The target is the DUF2188 domain-containing protein: MIRPQWVWELDDAEGRVLAAPVSPVFTTQYDAEQWLGETWRTLAAEGAAVARLLHDGTQATASVELRSR

The starting antibody Fv, numbered sequentially along each chain (H: heavy, L: light, with target residues unprefixed), is: VH: QVQLQQSGPRLVRPSQTLSLTCAISGDSVSNTKVAWSWIRQSPSRGLEWLGRTLYLESWVNDYAVSVKSRITVNPDTSRNQFTLQLNSVTPEDTALYYCARGQRGDIFFQGIYFDYWGQGTLVTVSS VL: QSALTQPASVSGSPGQSITISCTGTSSDVEDLDFVNWYQQHPDKAPKVLLYEDDERASGVSSRFSGSKSGNTASLTISGLQAEDQADYHCSSALTVTELVFGGGTKLTVL

Predicted structure:
């Protein structure tokens, strides 16, 4: 079987899944979390309101709200 | 209530390894929602974050660039503690050393803050 | 030198408001990341006051408030009291993995 896949899925404020921007595929949870930490302000500016971390297609952790402060 | 208890020698000779231990009560070193850090304080440099260990599927370490070549932070799940090893010390490593628990904020590491600290260990590096 | 600059000292009288600044290094034009604030009394470990710019830690008085605009974060202490006399440190992410602290500010209450 292939390596574990960690991927972010991004929702807009209305709960719709955004087709863009597209999350990289990560092989570890740590790398996925680091990427969100680096990019979340950019993602929010592009319309993302919620990020959901999927592990092999299944949501692994609580949804993350992307709010500007 | 979470408590962090530090131990280790207070005097280290130049070129030797500084080793400190932080024992945890009220939490687990493998708690995936936090990270375990070493921070030092000196009059000339103030507070300096040195590095951390944390568990997410496996153990992960991050180290400050300034010490990355000399530092190791190790968890010990059987004793519920974590350690600092800083190799090849010089008098510039003389400082008050703290261990601390880092809470990961809403956006994981971007908002990490230290909510529990050890009591501090003053380590002098001198002949 | 620290990538975060704080004034070395500030002073105020009981009942006044004071503000302590924390400014990122000017060679970086990007906005400052989340800033945390710590209070440190003599011979004690630091204690977190604020995290994520303006969120108060549990048990912290509403007299402590935070703000951030561009490359500068501010800690404001209103209704200054004698026990507020301490050192204050800001911290922020230098990179996604590395943290930095400001040089610290000594607050004297006259």
């Amino acid at each position: 079987m292939i390596r574990p896949q960690w991927v972010w899925e991004l929702d807009d404020a209305e709960g719709r899944v955004l087709a863009a921007p597209v999350s990289p595929v990560f092989t570890t949870q740590y790398d996925a979390e680091q990427w969100l930490g680096e990019t979340w302000r950019t993602l929010a500016a592009e319309g993302a309101a919620v990020a959901r971390l999927l592990h092999d297609g299944t949501q692994a952790t609580a949804s993350v709200e992307l709010r500007s402060r | 209530q979470v408590q962090l208890q530090q131990s280790g020698p207070r005097l280290v000779r130049p070129s030797q390894t500084l080793s400190l231990t932080c024992a945890i009560s009220g939490d687990s070193v493998s708690n995936t929602k936090v990270a375990w850090s070493w921070i030092r304080q000196s009059p000339s440099r103030g507070l300096e974050w040195l590095g951390r260990t944390l568990y997410l599927e496996s153990w992960v370490n991050d180290y400050a660039v300034s010490v990355k070549s000399r530092i190791t932070v190790n968890p010990d799940t059987s004793r519920n503690q974590f350690t600092l090893q800083l190799n090849s010390v010089t008098p510039e490593d003389t400082a008050l050393y703290y261990c601390a628990r880092g809470q990961r904020g809403d956006i994981f590491f971007q908002g990490i803050y230290f909510d529990y600290w050890g009591q501090g260990t003053l380590v002098t590096v001198s002949s | 030198q620290s990538a975060l600059t704080q004034p070395a000292s500030v002073s105020g009288s009981p009942g006044q408001s004071i503000t302590i600044s924390c400014t990122g290094t000017s060679s970086d034009v990007e906005d400052l990341d989340f800033v945390n604030w710590y209070q440190q009394h003599p011979d004690k470990a630091p204690k977190v006051l604020l995290y994520e710019d303006d969120e108060r830690a549990s048990g912290v008085s509403s007299r402590f408030s935070g703000s951030k605009s561009g490359n500068t974060a501010s800690l404001t202490i209103s209704g200054l009291q004698a026990e507020d006399q301490a050192d204050y440190h800001c911290s922020s992410a230098l990179t996604v993995t590395e943290l930095v602290f400001g040089g610290g500010t000594k607050l004297t209450v006259l």

Every structure and outcome here reflects what a computer model predicts for the interface, and none comes from an experiment.

Round 1. H:R52 makes no consistent target contact, while H:E57, also in CDR-H2, rests on W6 and hydrogen-bonds to it. What happens with H:R52→V and H:E57→I?

Result: Computed binding goes down sharply. The variant cannot be placed reliably on the target. Replacing charged side chains with hydrophobic ones may disturb the loop's polar interactions, but neither change can be singled out.

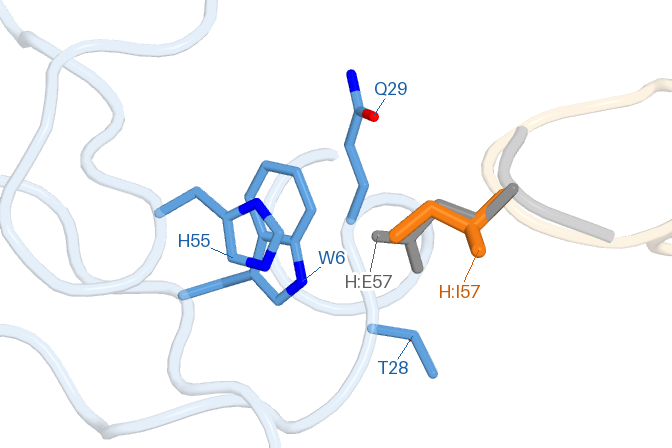
H:E57→I overlaid on the reference pose, with the old side chain gray, the new one orange and target residues W6, T28, Q29 and H55 blue. Here and below, any dashes link polar atoms that lie close in one sampled model; the description keeps to bonds found in a majority of the models.

Round 2. H:F109 in CDR-H3 lies against Y30, and L:V96 in CDR-L3 against Q34, G37 and E38. How do H:F109→Y and L:V96→P fare?

Result: The pair is disfavored by the calculation, which finds no dependable pose. The added hydroxyl may be costly to bury, or proline may distort CDR-L3.

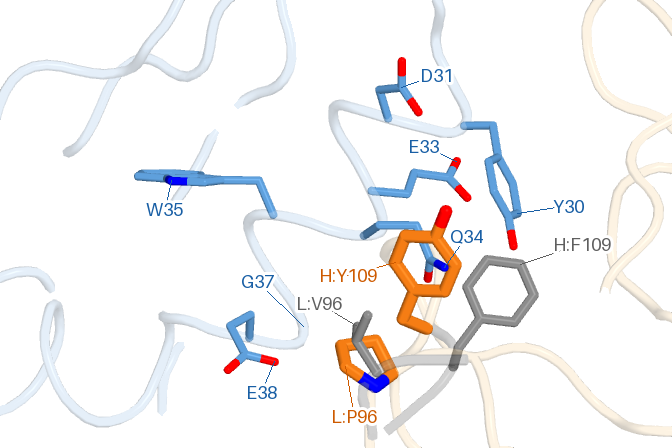
H:F109→Y and L:V96→P overlaid on the reference pose, near Y30, Q34, G37 and E38.

Round 3. L:F34 in CDR-L1 only grazes R41. What does L:F34→K do?

Result: The variant is a poorer predicted binder. Its placement is uncertain, but a positive lysine near R41 would plausibly be repelled.

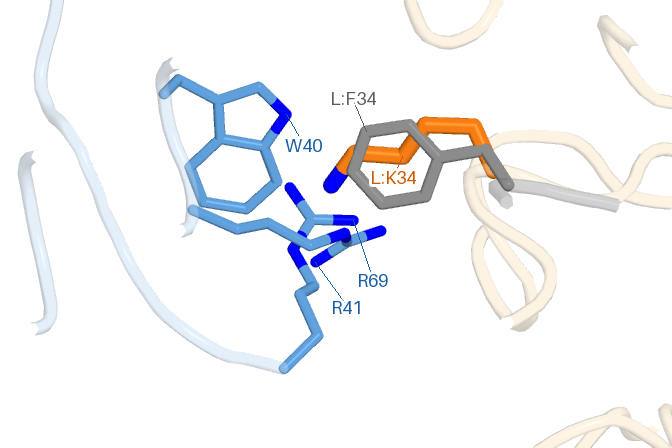
L:F34→K overlaid on the reference pose, near W40, R41 and R69.

Round 4. In CDR-H3, H:F108 nestles among W8, E33, L36 and V64, and H:F109 meets Y30. What follows from H:F108→V with H:F109→R?

Result: This design underperforms in silico and has no trustworthy pose. Losing both rings probably removes hydrophobic packing that a small valine and a charged arginine cannot replace.

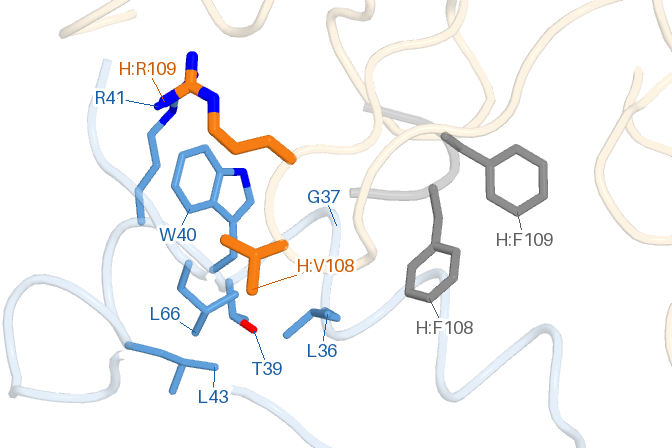
H:F108→V and H:F109→R overlaid on the reference pose, with L36, G37, W40 and R41.

Round 5. H:E57 contacts W6, and L:D33 in CDR-L1 forms a salt bridge with R41. What is the effect of H:E57→D plus L:D33→S?

Result: Computed binding is about the same, so the starting design remains the reference. H:D57 lies against W6 and Q29 and hydrogen-bonds to the Q29 backbone, while L:S33 scarcely reaches R41. Elsewhere, H:L56 gains packing with Q29, H:D62 with Y30 and H:I107 with V64. Either the salt bridge matters little or these gains offset its loss.

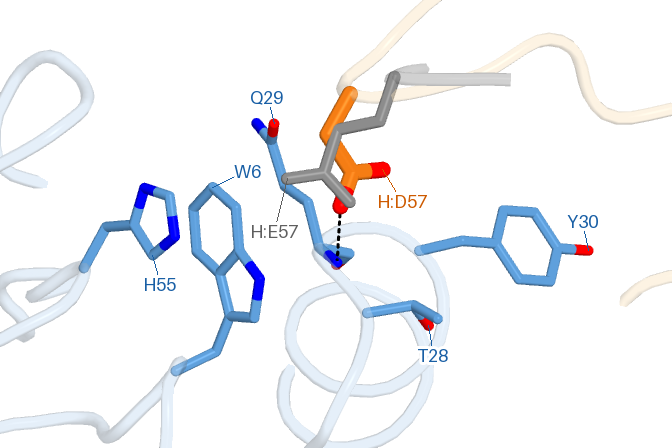
H:E57→D beside W6, T28, Q29 and Y30.

Round 6. H:V60 in CDR-H2 sits against Y30, and L:D33 pairs with R41. How does the design respond to H:V60→F and L:D33→E?

Result: Computed binding goes up, and this variant becomes the reference. H:F60 keeps the Y30 contact, and L:E33 adds packing against R41 to the salt bridge, although H:E57 no longer rests on W6. A ring may cover Y30 better, and glutamate has more reach, but their contributions cannot be separated.

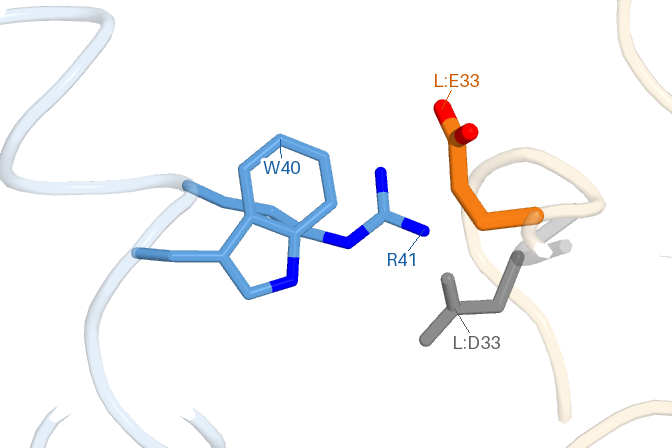
L:D33→E near W40 and R41, with the previous binder overlaid on the new pose.

Round 7. H:F60 now leans on Y30. What comes of adding a hydroxyl through H:F60→Y?

Result: The variant is a better predicted binder and becomes the reference. H:Y60 stays against Y30, H:L54 loses its packing there, and H:Q110 gains a hydrogen bond to W40. Tyrosine may suit a partly exposed site, keeping the aromatic contact while offering water a polar tip.

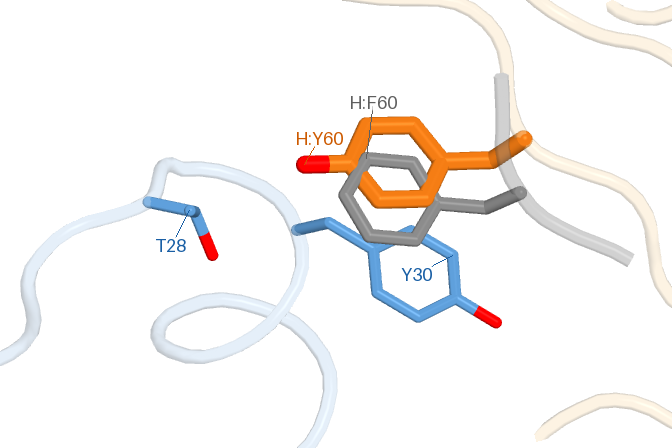
H:F60→Y beside T28 and Y30.

Round 8. H:L56 in CDR-H2 covers Q29 and Y30, and H:F108 now presses against E33. Where do H:L56→S and H:F108→M lead?

Result: Computed binding goes down. H:S56 only brushes Q29 and Y30, whereas H:M108 holds on to E33. H:L54 returns to Y30, but H:E57 leaves T28. Serine is probably too small to fill leucine's space, though the missing ring may also matter.

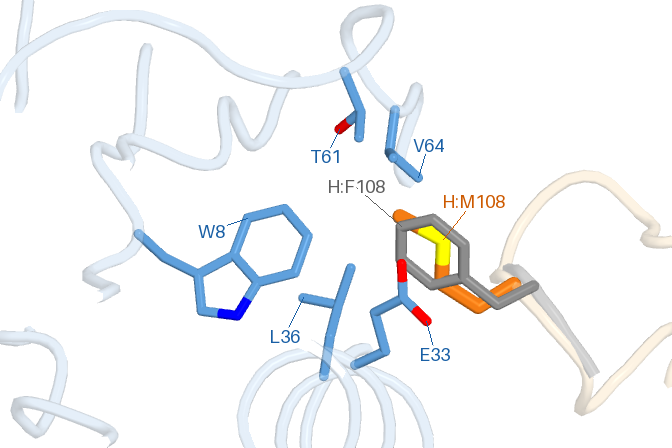
H:F108→M among W8, E33, L36 and V64.

Round 9. H:E57 lies along T28 and Q29 and hydrogen-bonds to the Q29 backbone. What does reversing its charge with H:E57→R do?

Result: The calculation strongly disfavors it. The binder shifts position, and H:R57 settles against W6 instead. A carboxylate can accept a hydrogen bond from a backbone amide and an arginine side chain cannot, which may explain the loss.

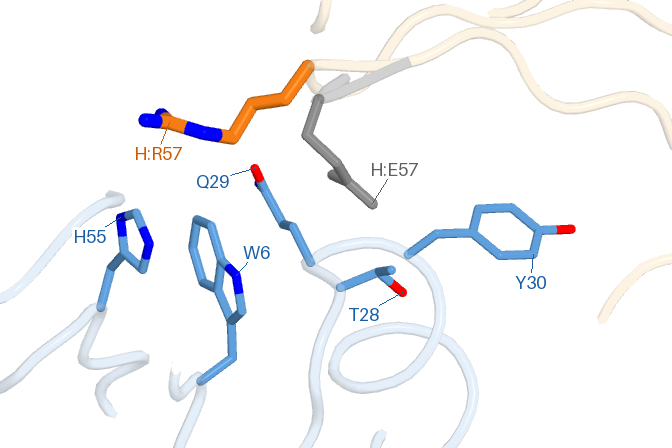
H:E57→R near W6, T28, Q29 and Y30.

Round 10. H:D106 in CDR-H3 makes only glancing contact with V64. How does H:D106→M compare?

Result: Predicted binding is essentially unchanged, and the reference stays. H:M106 reaches R67, but this contact apparently brings little net benefit.

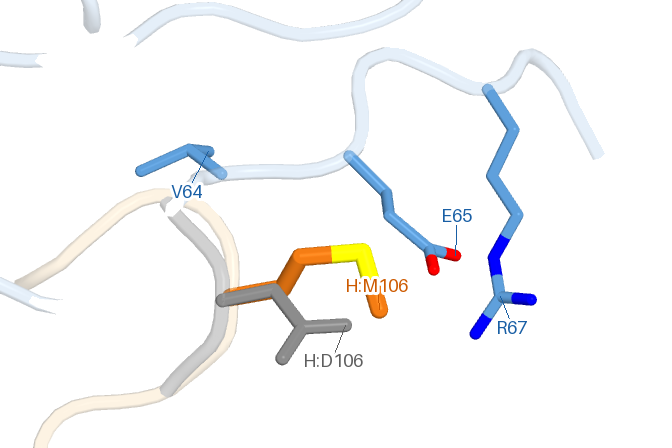
H:D106→M beside V64, E65 and R67.

Round 11. H:L56 rests on Q29 and Y30, while L:E55 in CDR-L2 has no regular target partner. What about H:L56→P with L:E55→G?

Result: This is a far poorer predicted binder. H:P56 retains Y30 but not Q29, and L:G55 skims R69. H:L54 gains Y30 and H:F109 gains V64, yet H:F108 leaves E33, and the hydrogen bonds from H:E57 to Q29 and H:Q110 to W40 disappear. Proline may reshape CDR-H2, although glycine could also loosen CDR-L2.

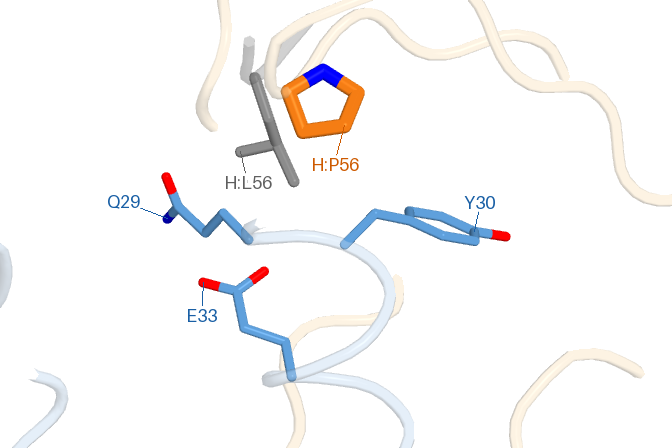
H:L56→P beside Q29, Y30 and E33.

Round 12. H:L56 contacts Q29 and Y30, and H:R104 in CDR-H3 forms a salt bridge with E33. How do H:L56→R and H:R104→K perform?

Result: They underperform the reference in silico. H:R56 hardly meets Y30 and E33, and H:K104 has no lasting target contact. H:F108 trades E33 for G37 and H:Q110 loses its bond to W40, while H:L54 picks up Y30 and H:I107 picks up L66. Lysine may lack the reach for the salt bridge, and the loss of leucine's packing could matter as much.

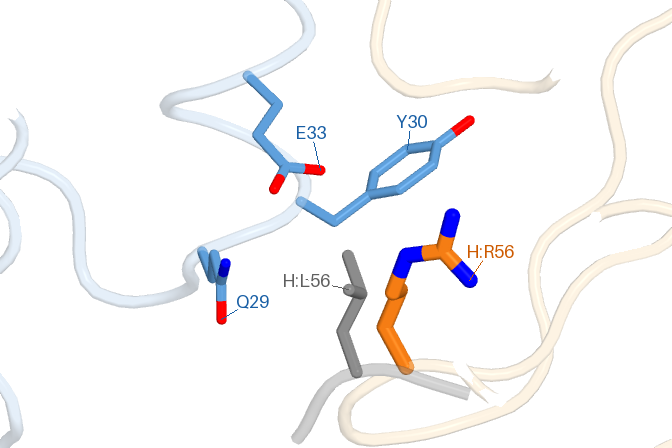
H:L56→R beside Q29, Y30 and E33.

Round 13. H:D106 grazes V64, while L:E33 lies against W40 and R41 and forms a salt bridge with the latter. What do H:D106→P and L:E33→I bring?

Result: The pair is favored by the calculation and is carried into the reference. H:P106 only brushes V64, as L:I33 does R41, so the contacts do not explain the gain. Proline might stiffen CDR-H3 in a useful shape, but neither change is tested alone.

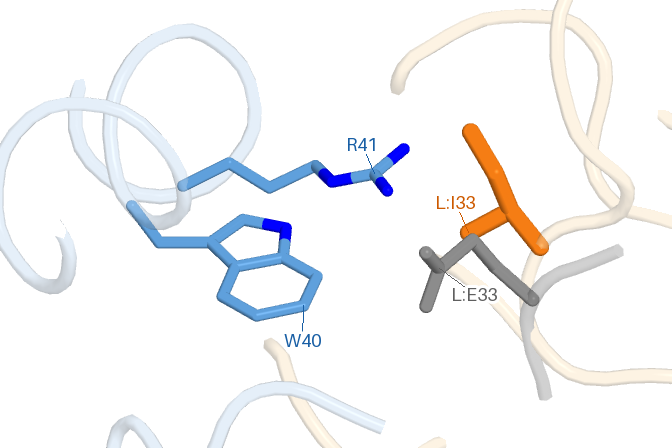
L:E33→I beside W40 and R41.

Round 14. H:E57 engages T28 and Q29, and H:I107 in CDR-H3 fits against L36 and W40. What happens with H:E57→T and H:I107→N?

Result: Computed binding goes down steeply. The pose moves, H:T57 finds no stable partner, and H:N107 only skims E33, L36 and V64. H:Q110 also loses its bond to W40. Threonine may be a poor stand-in for the acid, and asparagine is probably too polar for this hydrophobic patch.

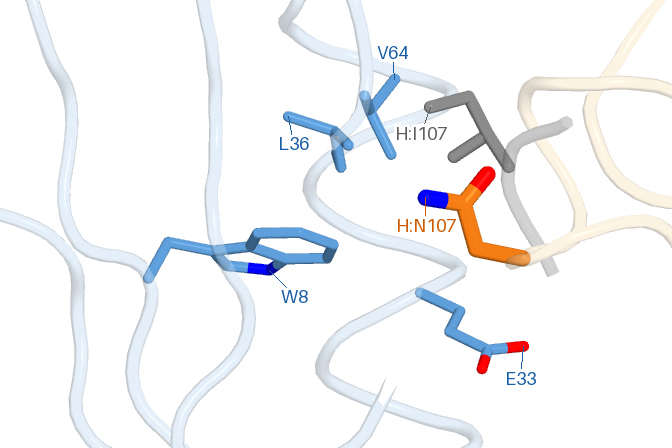
H:I107→N near W8, E33, L36 and V64, with the previous binder overlaid on the new pose.

Round 15. L:T97 in CDR-L3 lightly touches Y30 and Q34. What is the effect of L:T97→P?

Result: The change makes a poorer predicted binder. L:P97 keeps no consistent target contact. Since so little contact is lost, the cost may come from proline constraining the backbone next to L:V96.

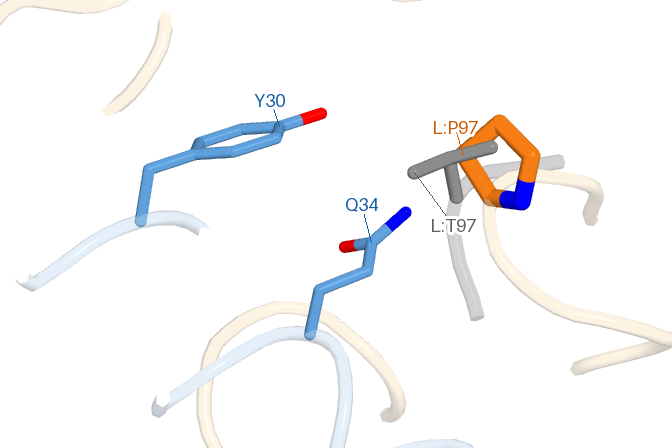
L:T97→P beside Y30 and Q34.

Round 16. In the reference, L:D31 in CDR-L1 forms a salt bridge with R41. How does L:D31→G fare?

Result: Computed binding holds roughly level, and the change is not kept. L:G31 scarcely reaches R41, but L:E30 now lies against that arginine and may compensate.

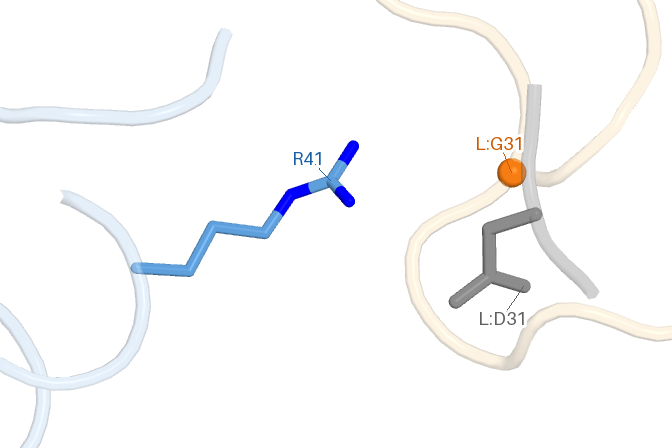
L:D31→G beside R41.

The best design overall is the reference from round 13: VH: QVQLQQSGPRLVRPSQTLSLTCAISGDSVSNTKVAWSWIRQSPSRGLEWLGRTLYLESWYNDYAVSVKSRITVNPDTSRNQFTLQLNSVTPEDTALYYCARGQRGPIFFQGIYFDYWGQGTLVTVSS VL: QSALTQPASVSGSPGQSITISCTGTSSDVEDLIFVNWYQQHPDKAPKVLLYEDDERASGVSSRFSGSKSGNTASLTISGLQAEDQADYHCSSALTVTELVFGGGTKLTVL

It differs from the start by H:V60→Y, H:D106→P and L:D33→I and is a far better predicted binder, although confidence in its modelled interface is only moderate.

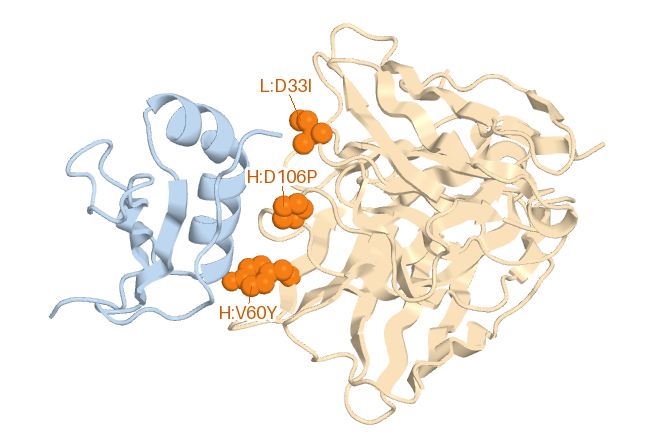
The final complex, with the target pale blue, the binder pale orange and the side chains that differ from the start shown as orange spheres.

The predictions favor a binder that covers the target's helical surface from Q29 to R41. Around Q29 and Y30, they prefer tyrosine at H:60, leucine at H:56 and an acidic side chain at H:57 that can hydrogen-bond to the Q29 backbone. Single changes support the preferences at H:60 and H:57, whereas the case for H:L56 rests on paired changes. Framework residue H:D62 adds a hydrogen bond to Y30.

Farther along, the favored design uses H:R104 for a salt bridge with E33, aromatic H:F108 against Y30 and E33, hydrophobic H:I107 against L36 and W40, and polar H:Q110 for a hydrogen bond to W40. The light chain sets the ring of L:F34 on W40 and compact L:V96 against Q34, G37 and E38. L:D31 pairs with R41, although no individual salt bridge to that arginine appears essential.

The calculations argue against positive charge at H:57 or L:34 and, on the evidence of paired changes, against smaller or more polar replacements for the hydrophobic residues at H:56 and H:107 to H:109. Proline depends on its site: it is present at H:106 in the best design, but variants carrying it at H:56, L:96 or L:97 are all disfavored.